Biochemist: The target is an ArsR family transcriptional regulator from Oceanicella actignis: MDLAEFLAALADPVRLGALRIVWSDGEHCVCELMERLGASQSRMSRHMKVLRQAGVVLDRRDRQWVRYRRNPDLSPELTAIVEAVLRAGPAAEDARALAQAKGARAGAQTGVEGGAAR

The starting binder is an antibody Fv, numbered sequentially along each chain: VH: QVQLVQSGAEVKETGESLNISCKVSGNSFTKHSISWVRQMPGNGLEWMGRINPGFGYTNYRPSFQGHVTISADKSTSTAYLQWRSLKASDTAMYYCARNSKIRLGGILYPGPLDIWGQGTMVTVSS VL: EIVMTQSPLTLPVTPGAPASISCRSSQSLVDIVGNIFFDWYLQKPGQSPQLLIYLVSKRFSGVPDRFSGSGSGTDFTLKISRVEAEDVGVYYCMQSGGIGDFGQGTRLEIK

Backbone model:
Amino acid sequence: MDLAEFLAALADPVRLGALRIVWSDGEHCVCELMERLGASQSRMSRHMKVLRQAGVVLDRRDRQWVRYRRNPDLSPELTAIVEAVLRAGPAAEDARALAQAKGARAGAQTGVEGGAAR
Amino acid sequence: QVQLVQSGAEVKETGESLNISCKVSGNSFTKHSISWVRQMPGNGLEWMGRINPGFGYTNYRPSFQGHVTISADKSTSTAYLQWRSLKASDTAMYYCARNSKIRLGGILYPGPLDIWGQGTMVTVSS
Amino acid sequence: EIVMTQSPLTLPVTPGAPASISCRSSQSLVDIVGNIFFDWYLQKPGQSPQLLIYLVSKRFSGVPDRFSGSGSGTDFTLKISRVEAEDVGVYYCMQSGGIGDFGQGTRLEIK
Repeated sequence: MDLAEFLAALADPVRLGALRIVWSDGEHCVCELMERLGASQSRMSRHMKVLRQAGVVLDRRDRQWVRYRRNPDLSPELTAIVEAVLRAGPAAEDARALAQAKGARAGAQTGVEGGAAR
Repeated sequence: QVQLVQSGAEVKETGESLNISCKVSGNSFTKHSISWVRQMPGNGLEWMGRINPGFGYTNYRPSFQGHVTISADKSTSTAYLQWRSLKASDTAMYYCARNSKIRLGGILYPGPLDIWGQGTMVTVSS
Repeated sequence: EIVMTQSPLTLPVTPGAPASISCRSSQSLVDIVGNIFFDWYLQKPGQSPQLLIYLVSKRFSGVPDRFSGSGSGTDFTLKISRVEAEDVGVYYCMQSGGIGDFGQGTRLEIK
């Protein structure tokens, strides 16, 4: 796979969100990715196929669900590209700044506060 | 107001099976993950694992993977912690706790444990 | 798995005095996008644990403003500006950026 094709595999908001989840340790079922990213199973599976074909993630079949993890054998250069892309994306916004800009109960919630952070 | 109500204390023998429960009041059961936390006598807290009741996916601390099963029943708004075969070292207080829900940068995270059950004491004699 | 190390393990405090509890992680808790999933909990004698602080420094609803959290990377601190009798119990730090890892606990006692 050439570098342009690899970069194209990263160039999608849903795929970047999935990578932010998968780049943590362990395995993540496609159902977890669906819930946390708000995507349908068919859409999520299509995106994860793109990432798998680029060699960024590995999959493993579990009875009902496919599970994903980062590919530990990705070259140091390509790993550095992925990590730079993830760091360059939107960081967690300041809760005060997000509250001012949005003004709505969206994003994160705590049980007693009744509102969403971000 | 959301409450987590756990099943009563259990006295068991090594090798027996056990299923303890955590009933979540209100209509939000499928909206929040439920974690289980162990506290052995005289010791600190130990996170065991978590279930998302909506899709039913679980995350386990590796040391508990295969030893316990975390499950949920949406029709009764109840989460379960189950042992197929108890060990004496399973003697502990077990808490269920609700993960709040935090969205950061368009991604949903389980969040901190904001509401806790009262605990279920499990005593396993050999 | 991340090892969370608290100090001190026992903290005797005179009523009205400040208290400080340290928690150090075996690796940075700053994830690739800059989030830090770090919480503080209190377990009062005979009670279930309760959430005090989340996302390093955010007080949970109903937690008095004498409690404050700070830190980044591997080093985190819970401060109580004036300890009250109701603050007695065991304080736990926790990271939850994947699986959960609690510290071993700090017992706060009135002397």

Where does it sit?

Structural biologist: Mostly on helices. Heavy CDR-H2 meets the target around Glu35, CDR-H3 covers Gly17, Arg20, Ile21 and Arg36, and light CDR-L1 reaches Glu83, Leu86 and Arg87. All structures and binding outcomes here are predicted from modelled complexes, not measured.

Biochemist: With that as the baseline, take heavy Asn52Asp + Lys101Glu + Ile102Val. Asn52 grazes target Glu35, Lys101 grazes Thr110, and Ile102 has no steady partner. Is affinity enhanced?

Structural biologist: No, it is predicted to be greatly diminished. No reliable pose emerges, but added negative charge near Glu35 could be repulsive.

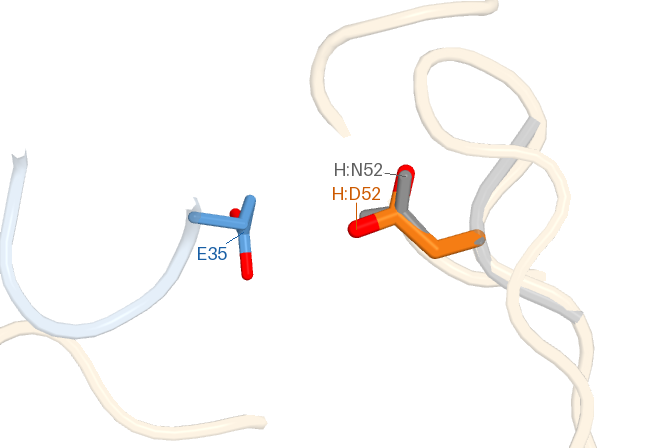
Heavy Asn52Asp overlaid near target Glu35, with the old side chain gray, the new one orange and the target blue. Only one of the repeated predictions is pictured each time, with dashes for its possible hydrogen bonds; the discussion ignores those that don't recur across predictions.

Biochemist: Heavy Phe55 lies against target Cys31, Met34 and Glu35, and light Ile32 against Glu83, Leu86 and Arg87. How would heavy Phe55Tyr + light Ile32Ala change the interaction?

Structural biologist: It is expected to weaken it. The pose shifts and Tyr55 keeps those partners, but Ala32 reaches only Leu86, so lost light-chain packing is the likelier cause.

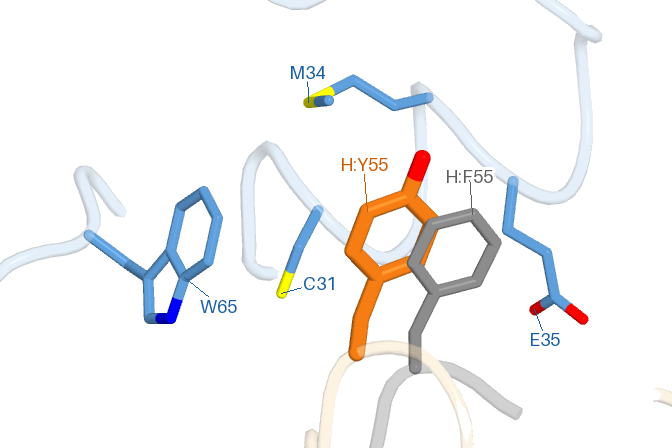
Heavy Phe55Tyr beside target Cys31, Met34 and Glu35.

Biochemist: Heavy Ile107 rests on target Gly17, Arg20 and Ile21, light Phe60 touches Val112, and heavy Ile102 is free. With heavy Ile102Gln + Ile107Trp + light Phe60Leu, would binding stay the same?

Structural biologist: No, predicted binding decreases sharply, with no dependable pose. Tryptophan may be too bulky for that helix surface.

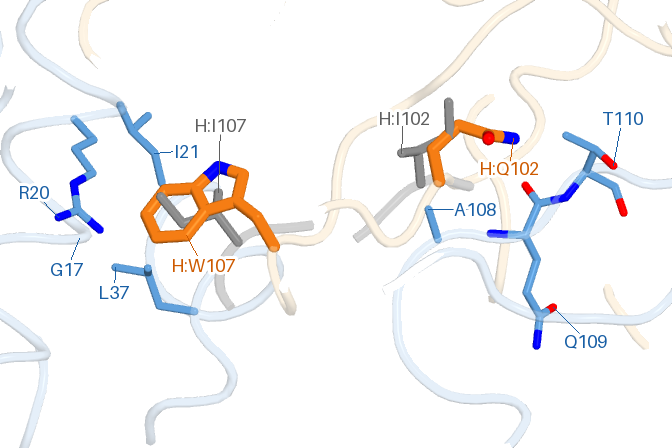
Heavy Ile107Trp and Ile102Gln overlaid near target Gly17, Arg20 and Ile21.

Biochemist: Is it true that heavy His32Tyr + Phe55Tyr + light Val33Ala + Gly34Gln would leave binding unaffected? Phe55 has the partners just described, Val33 touches target Arg20, and His32 and Gly34 make no steady contact.

Structural biologist: No, modelled binding rises, making this the baseline. Tyr55 and Ala33 keep their partners, Tyr32 stays free, and Gln34 brushes Arg87. In the shifted pose, heavy Ile102 meets Val112 and light Ile32 also reaches Arg20 and Trp23. Better seating may explain the gain, but no single change can be credited.

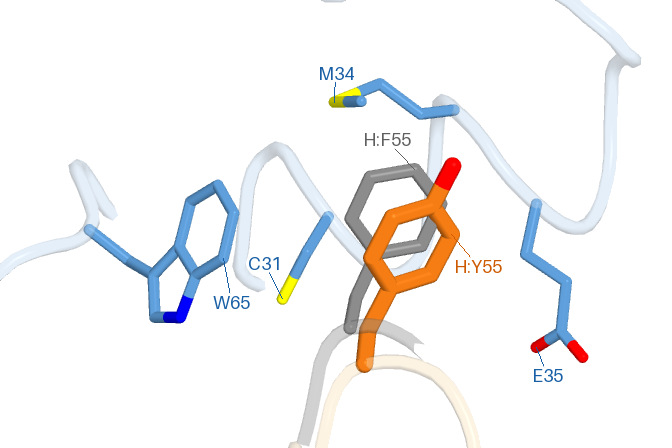
Heavy Phe55Tyr with target Cys31, Met34, Glu35 and Trp65.

Biochemist: Heavy Tyr57 covers target Cys29, Cys31 and Glu32 and hydrogen-bonds to Glu35. Heavy Arg103 skims Arg36 and Gln109, Leu104 is free, and light Ile32 holds its wider patch. Does heavy Tyr57Lys + Arg103Leu + Leu104Pro + light Ile32Val bind more or less avidly?

Structural biologist: Much less avidly, by prediction, and the pose is uncertain. Losing the ring and shortening Ile32 could both cost packing, while proline may distort CDR-H3.

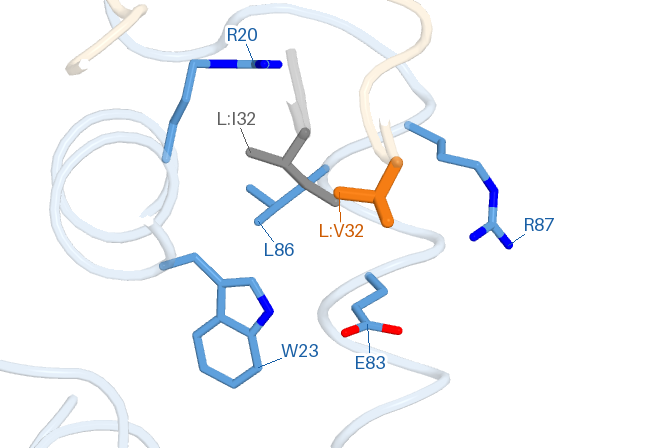
Light Ile32Val among target Arg20, Trp23, Glu83, Leu86 and Arg87.

Biochemist: Heavy Asn52 now hydrogen-bonds to target Glu35, and light Ile32 still sits by Trp23 and Leu86. Does heavy Asn52Tyr + light Ile32Gln enhance affinity?

Structural biologist: No, computed affinity is far lower, without a trustworthy pose. Tyrosine may crowd Glu35, and polar glutamine probably suits that partly hydrophobic patch poorly.

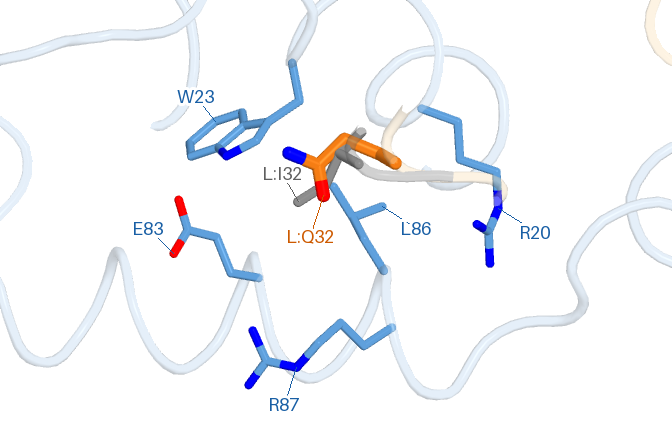
Light Ile32Gln among target Arg20, Trp23, Glu83, Leu86 and Arg87.

Biochemist: What would heavy Ile107Gln + Pro110Trp + Pro112Tyr do to the interaction? Ile107 covers target Gly17, Arg20 and Ile21, Pro110 grazes Arg36, and Pro112 contacts Val112.

Structural biologist: It is predicted to weaken it greatly, and the placement is unresolved. Glutamine gives up a nonpolar surface, and removing the prolines may loosen the loop.

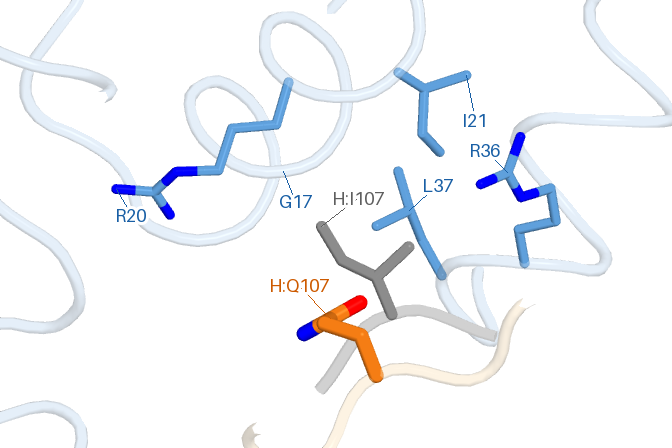
Heavy Ile107Gln overlaid near target Gly17, Arg20 and Ile21.

Biochemist: Heavy Tyr32 is free, Asn52 bonds to target Glu35, and Gly106 only brushes Arg36. If heavy Tyr32Lys + Asn52Ser + Gly106Arg were the only difference, would binding remain the same?

Structural biologist: No, it is expected to increase, and this becomes the baseline. Lys32 is free, Ser52 keeps the bond, and Arg106 lies against Pro13, though near the like-charged Arg43. As the pose shifts, heavy Tyr55 gains a backbone hydrogen bond with Glu35, Tyr57 loses its bond there, and Ile102 leaves Val112. The Pro13 contact may help, but it is not isolated.

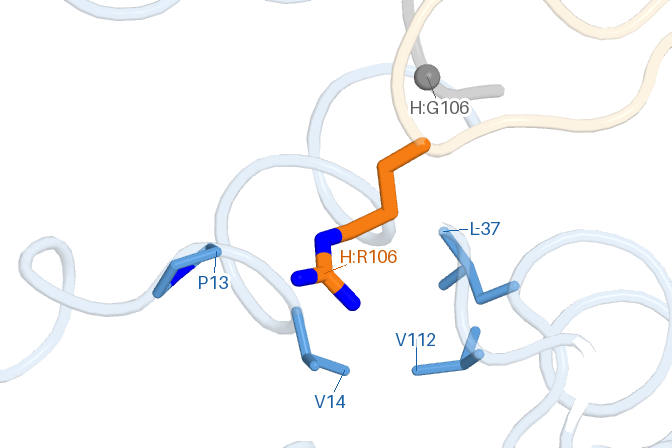
Heavy Gly106Arg near target Pro13, Val14 and Leu37.

Biochemist: Heavy Ser52 and Tyr55 both bond to target Glu35, and Tyr55 also touches Cys31, Met34 and Trp65. Would heavy Ser52His + Tyr55Phe leave binding unaffected?

Structural biologist: No, predicted binding rises, so both carry forward into the baseline. His52 bonds to Glu35 and also presses against it, while Phe55 keeps Met34 and Glu35. The pose moves, heavy Tyr57 regains its Glu35 bond, and Lys101 forms a salt bridge there. Surrounding that carboxylate with donors and positive charge plausibly explains the gain.

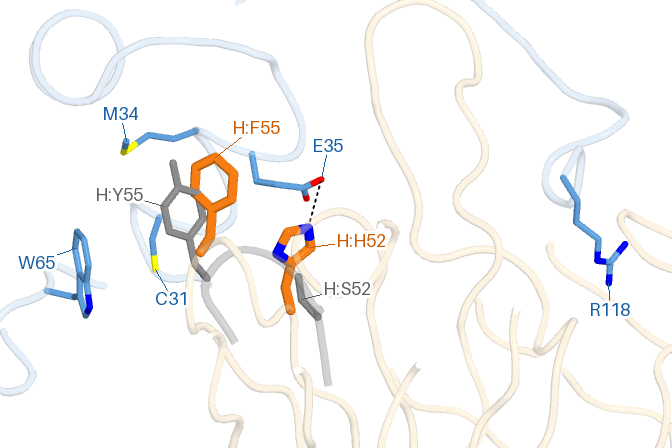
Heavy Ser52His and Tyr55Phe around target Met34 and Glu35.

Biochemist: Heavy Leu108 lies on target Arg36 and hydrogen-bonds to it through the backbone, while Tyr109 grazes it. Is heavy Leu108Thr + Tyr109Lys more or less avid?

Structural biologist: Far less avid in the prediction, with no convincing pose. Beta-branched threonine might disturb the backbone pairing, and lysine could repel Arg36.

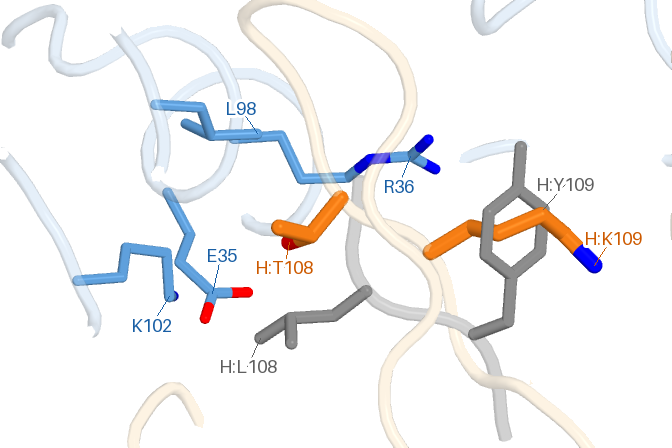
Heavy Leu108Thr and Tyr109Lys near target Glu35 and Arg36.

Biochemist: Does heavy Lys101Leu + Leu108Tyr + light Gly97Arg show enhanced affinity? Lys101 pairs with target Glu35, Leu108 holds Arg36, and Gly97 is free.

Structural biologist: No, modelled affinity is much diminished. Tyr108 preserves the Arg36 contacts, but Leu101 merely skims Glu35, Ala97 and Gly111, and Arg97 brushes Ser24. The pose shifts, parting light Ile32 from Trp23 and Ala33 from Arg20. Those losses and the missing salt bridge probably contribute.

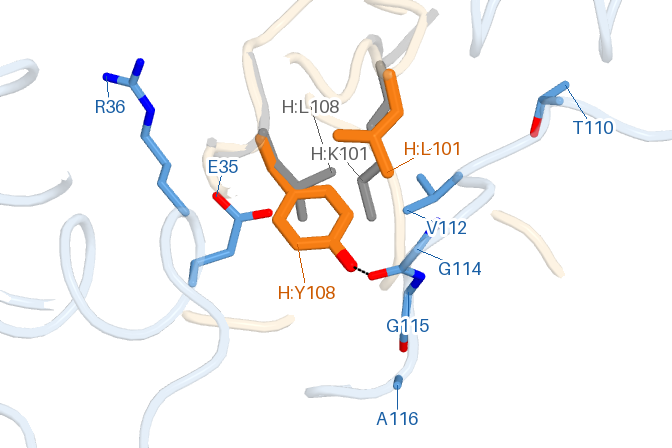
Heavy Leu108Tyr and Lys101Leu near target Glu35 and Arg36, with the old binder overlaid on the new pose.

Biochemist: Heavy Arg103 grazes target Val112, heavy Ile107 sits by Gly17 and Ile21, and light Ile32 by Trp23 and Leu86. How would heavy Arg103Thr + Ile107His + light Ile32Tyr alter the interaction?

Structural biologist: It is expected to weaken it severely, leaving no clear pose. Rings with polar groups may fit poorly where the compact isoleucines sit.

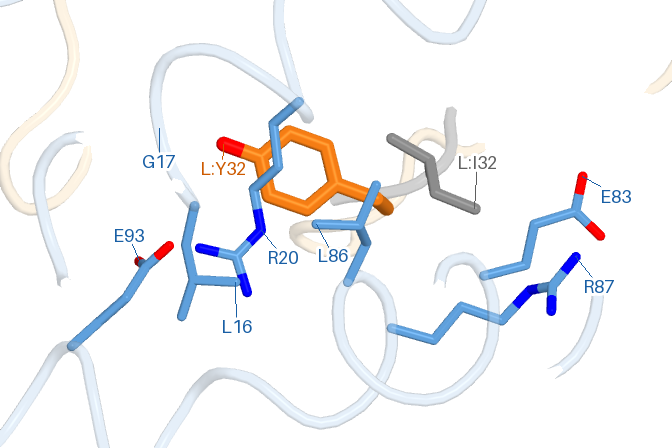
Light Ile32Tyr overlaid near target Arg20, Glu83, Leu86 and Arg87.

Biochemist: Heavy Tyr57 spans target Cys29, Cys31, Glu32 and Glu35, heavy Leu104 and Gly105 are free, and light Lys58 skims Val112. With heavy Tyr57Lys + Leu104Val + Gly105Tyr + light Lys58Glu, would binding hold steady?

Structural biologist: No, computed binding falls steeply despite new contacts. Lys57 bonds to His28 and pairs with Glu32, Tyr105 meets Pro90 and bonds to Asp94, Val104 brushes Gln109, and Glu58 is free. In the shifted pose, heavy Phe55 trades Met34 for Cys31 and Glu32, His52 stops packing against Glu35, and light Ile32 leaves Arg20. The new polar contacts apparently cannot replace the original fit.

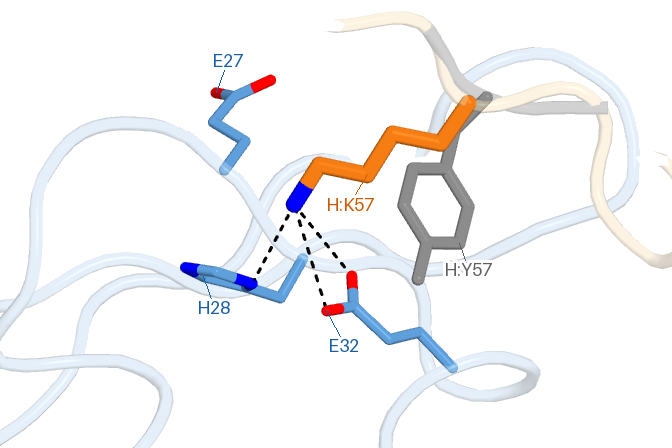
Heavy Tyr57Lys near target Glu27, His28 and Glu32, with the old binder overlaid on the new pose.

Biochemist: Heavy His52 bonds to and presses on target Glu35, Arg106 touches Pro13, and Asn99 and Ser100 are free. Would heavy His52Asn + Asn99Glu + Ser100Thr + Arg106Glu leave binding unaffected?

Structural biologist: No, predicted binding drops a long way. The pose moves, Asn52 keeps only the hydrogen bond, and Glu106 leaves Pro13 to graze Arg36 and Leu37. Glu99 is free and Thr100 meets Val112. Lost packing at Glu35 and Pro13 may be responsible.

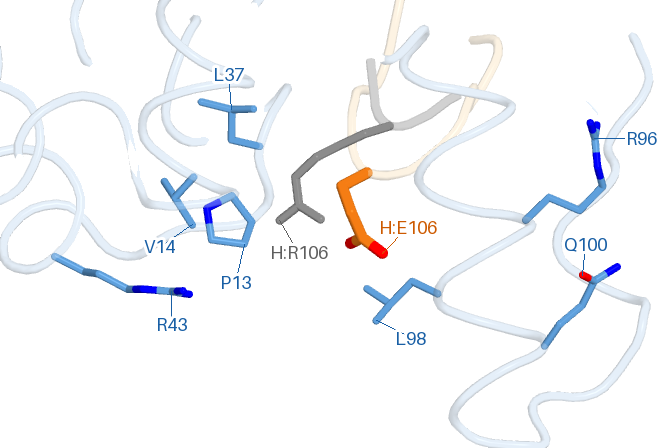
Heavy Arg106Glu near target Pro13, Leu37 and Arg43.

Biochemist: Which design is best overall?

Structural biologist: The baseline carrying heavy His32Lys + Asn52His + Gly106Arg + light Val33Ala + Gly34Gln, which has a confident modelled interface and is predicted to bind far better than the start: VH: QVQLVQSGAEVKETGESLNISCKVSGNSFTKKSISWVRQMPGNGLEWMGRIHPGFGYTNYRPSFQGHVTISADKSTSTAYLQWRSLKASDTAMYYCARNSKIRLGRILYPGPLDIWGQGTMVTVSS VL: EIVMTQSPLTLPVTPGAPASISCRSSQSLVDIAQNIFFDWYLQKPGQSPQLLIYLVSKRFSGVPDRFSGSGSGTDFTLKISRVEAEDVGVYYCMQSGGIGDFGQGTRLEIK

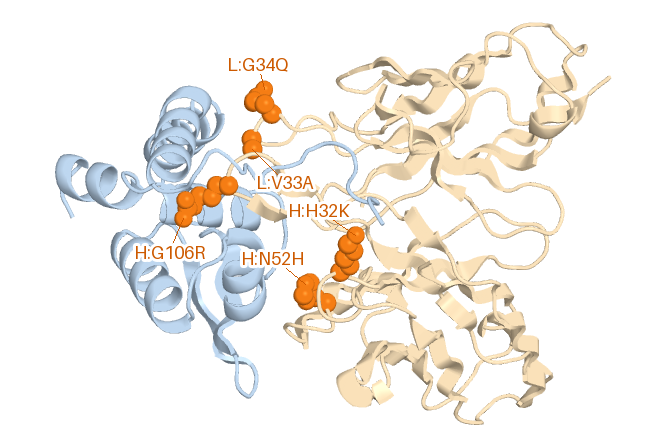
The final complex, with the target pale blue, the binder pale orange and side chains that differ from the start as orange spheres.

Biochemist: So what does this target want?

Structural biologist: The predictions favor surrounding target Glu35 with hydrogen-bond donors at heavy His52 and Tyr57 and a positive charge at Lys101, with aromatic Phe55 alongside on Met34. They favor branched hydrophobic side chains at heavy Ile107, against Gly17 and Ile21, and at light Ile32, against Trp23 and Leu86. Heavy Leu108 supplies backbone bonds to Arg36, heavy Arg106 reaches Pro13, and a small light Ala33 suffices beside Arg20.

They disfavor acids near Glu35, lysine in place of heavy Tyr57, and smaller, bulkier or polar replacements for either isoleucine. Every design combines several changes, so these preferences remain inferences.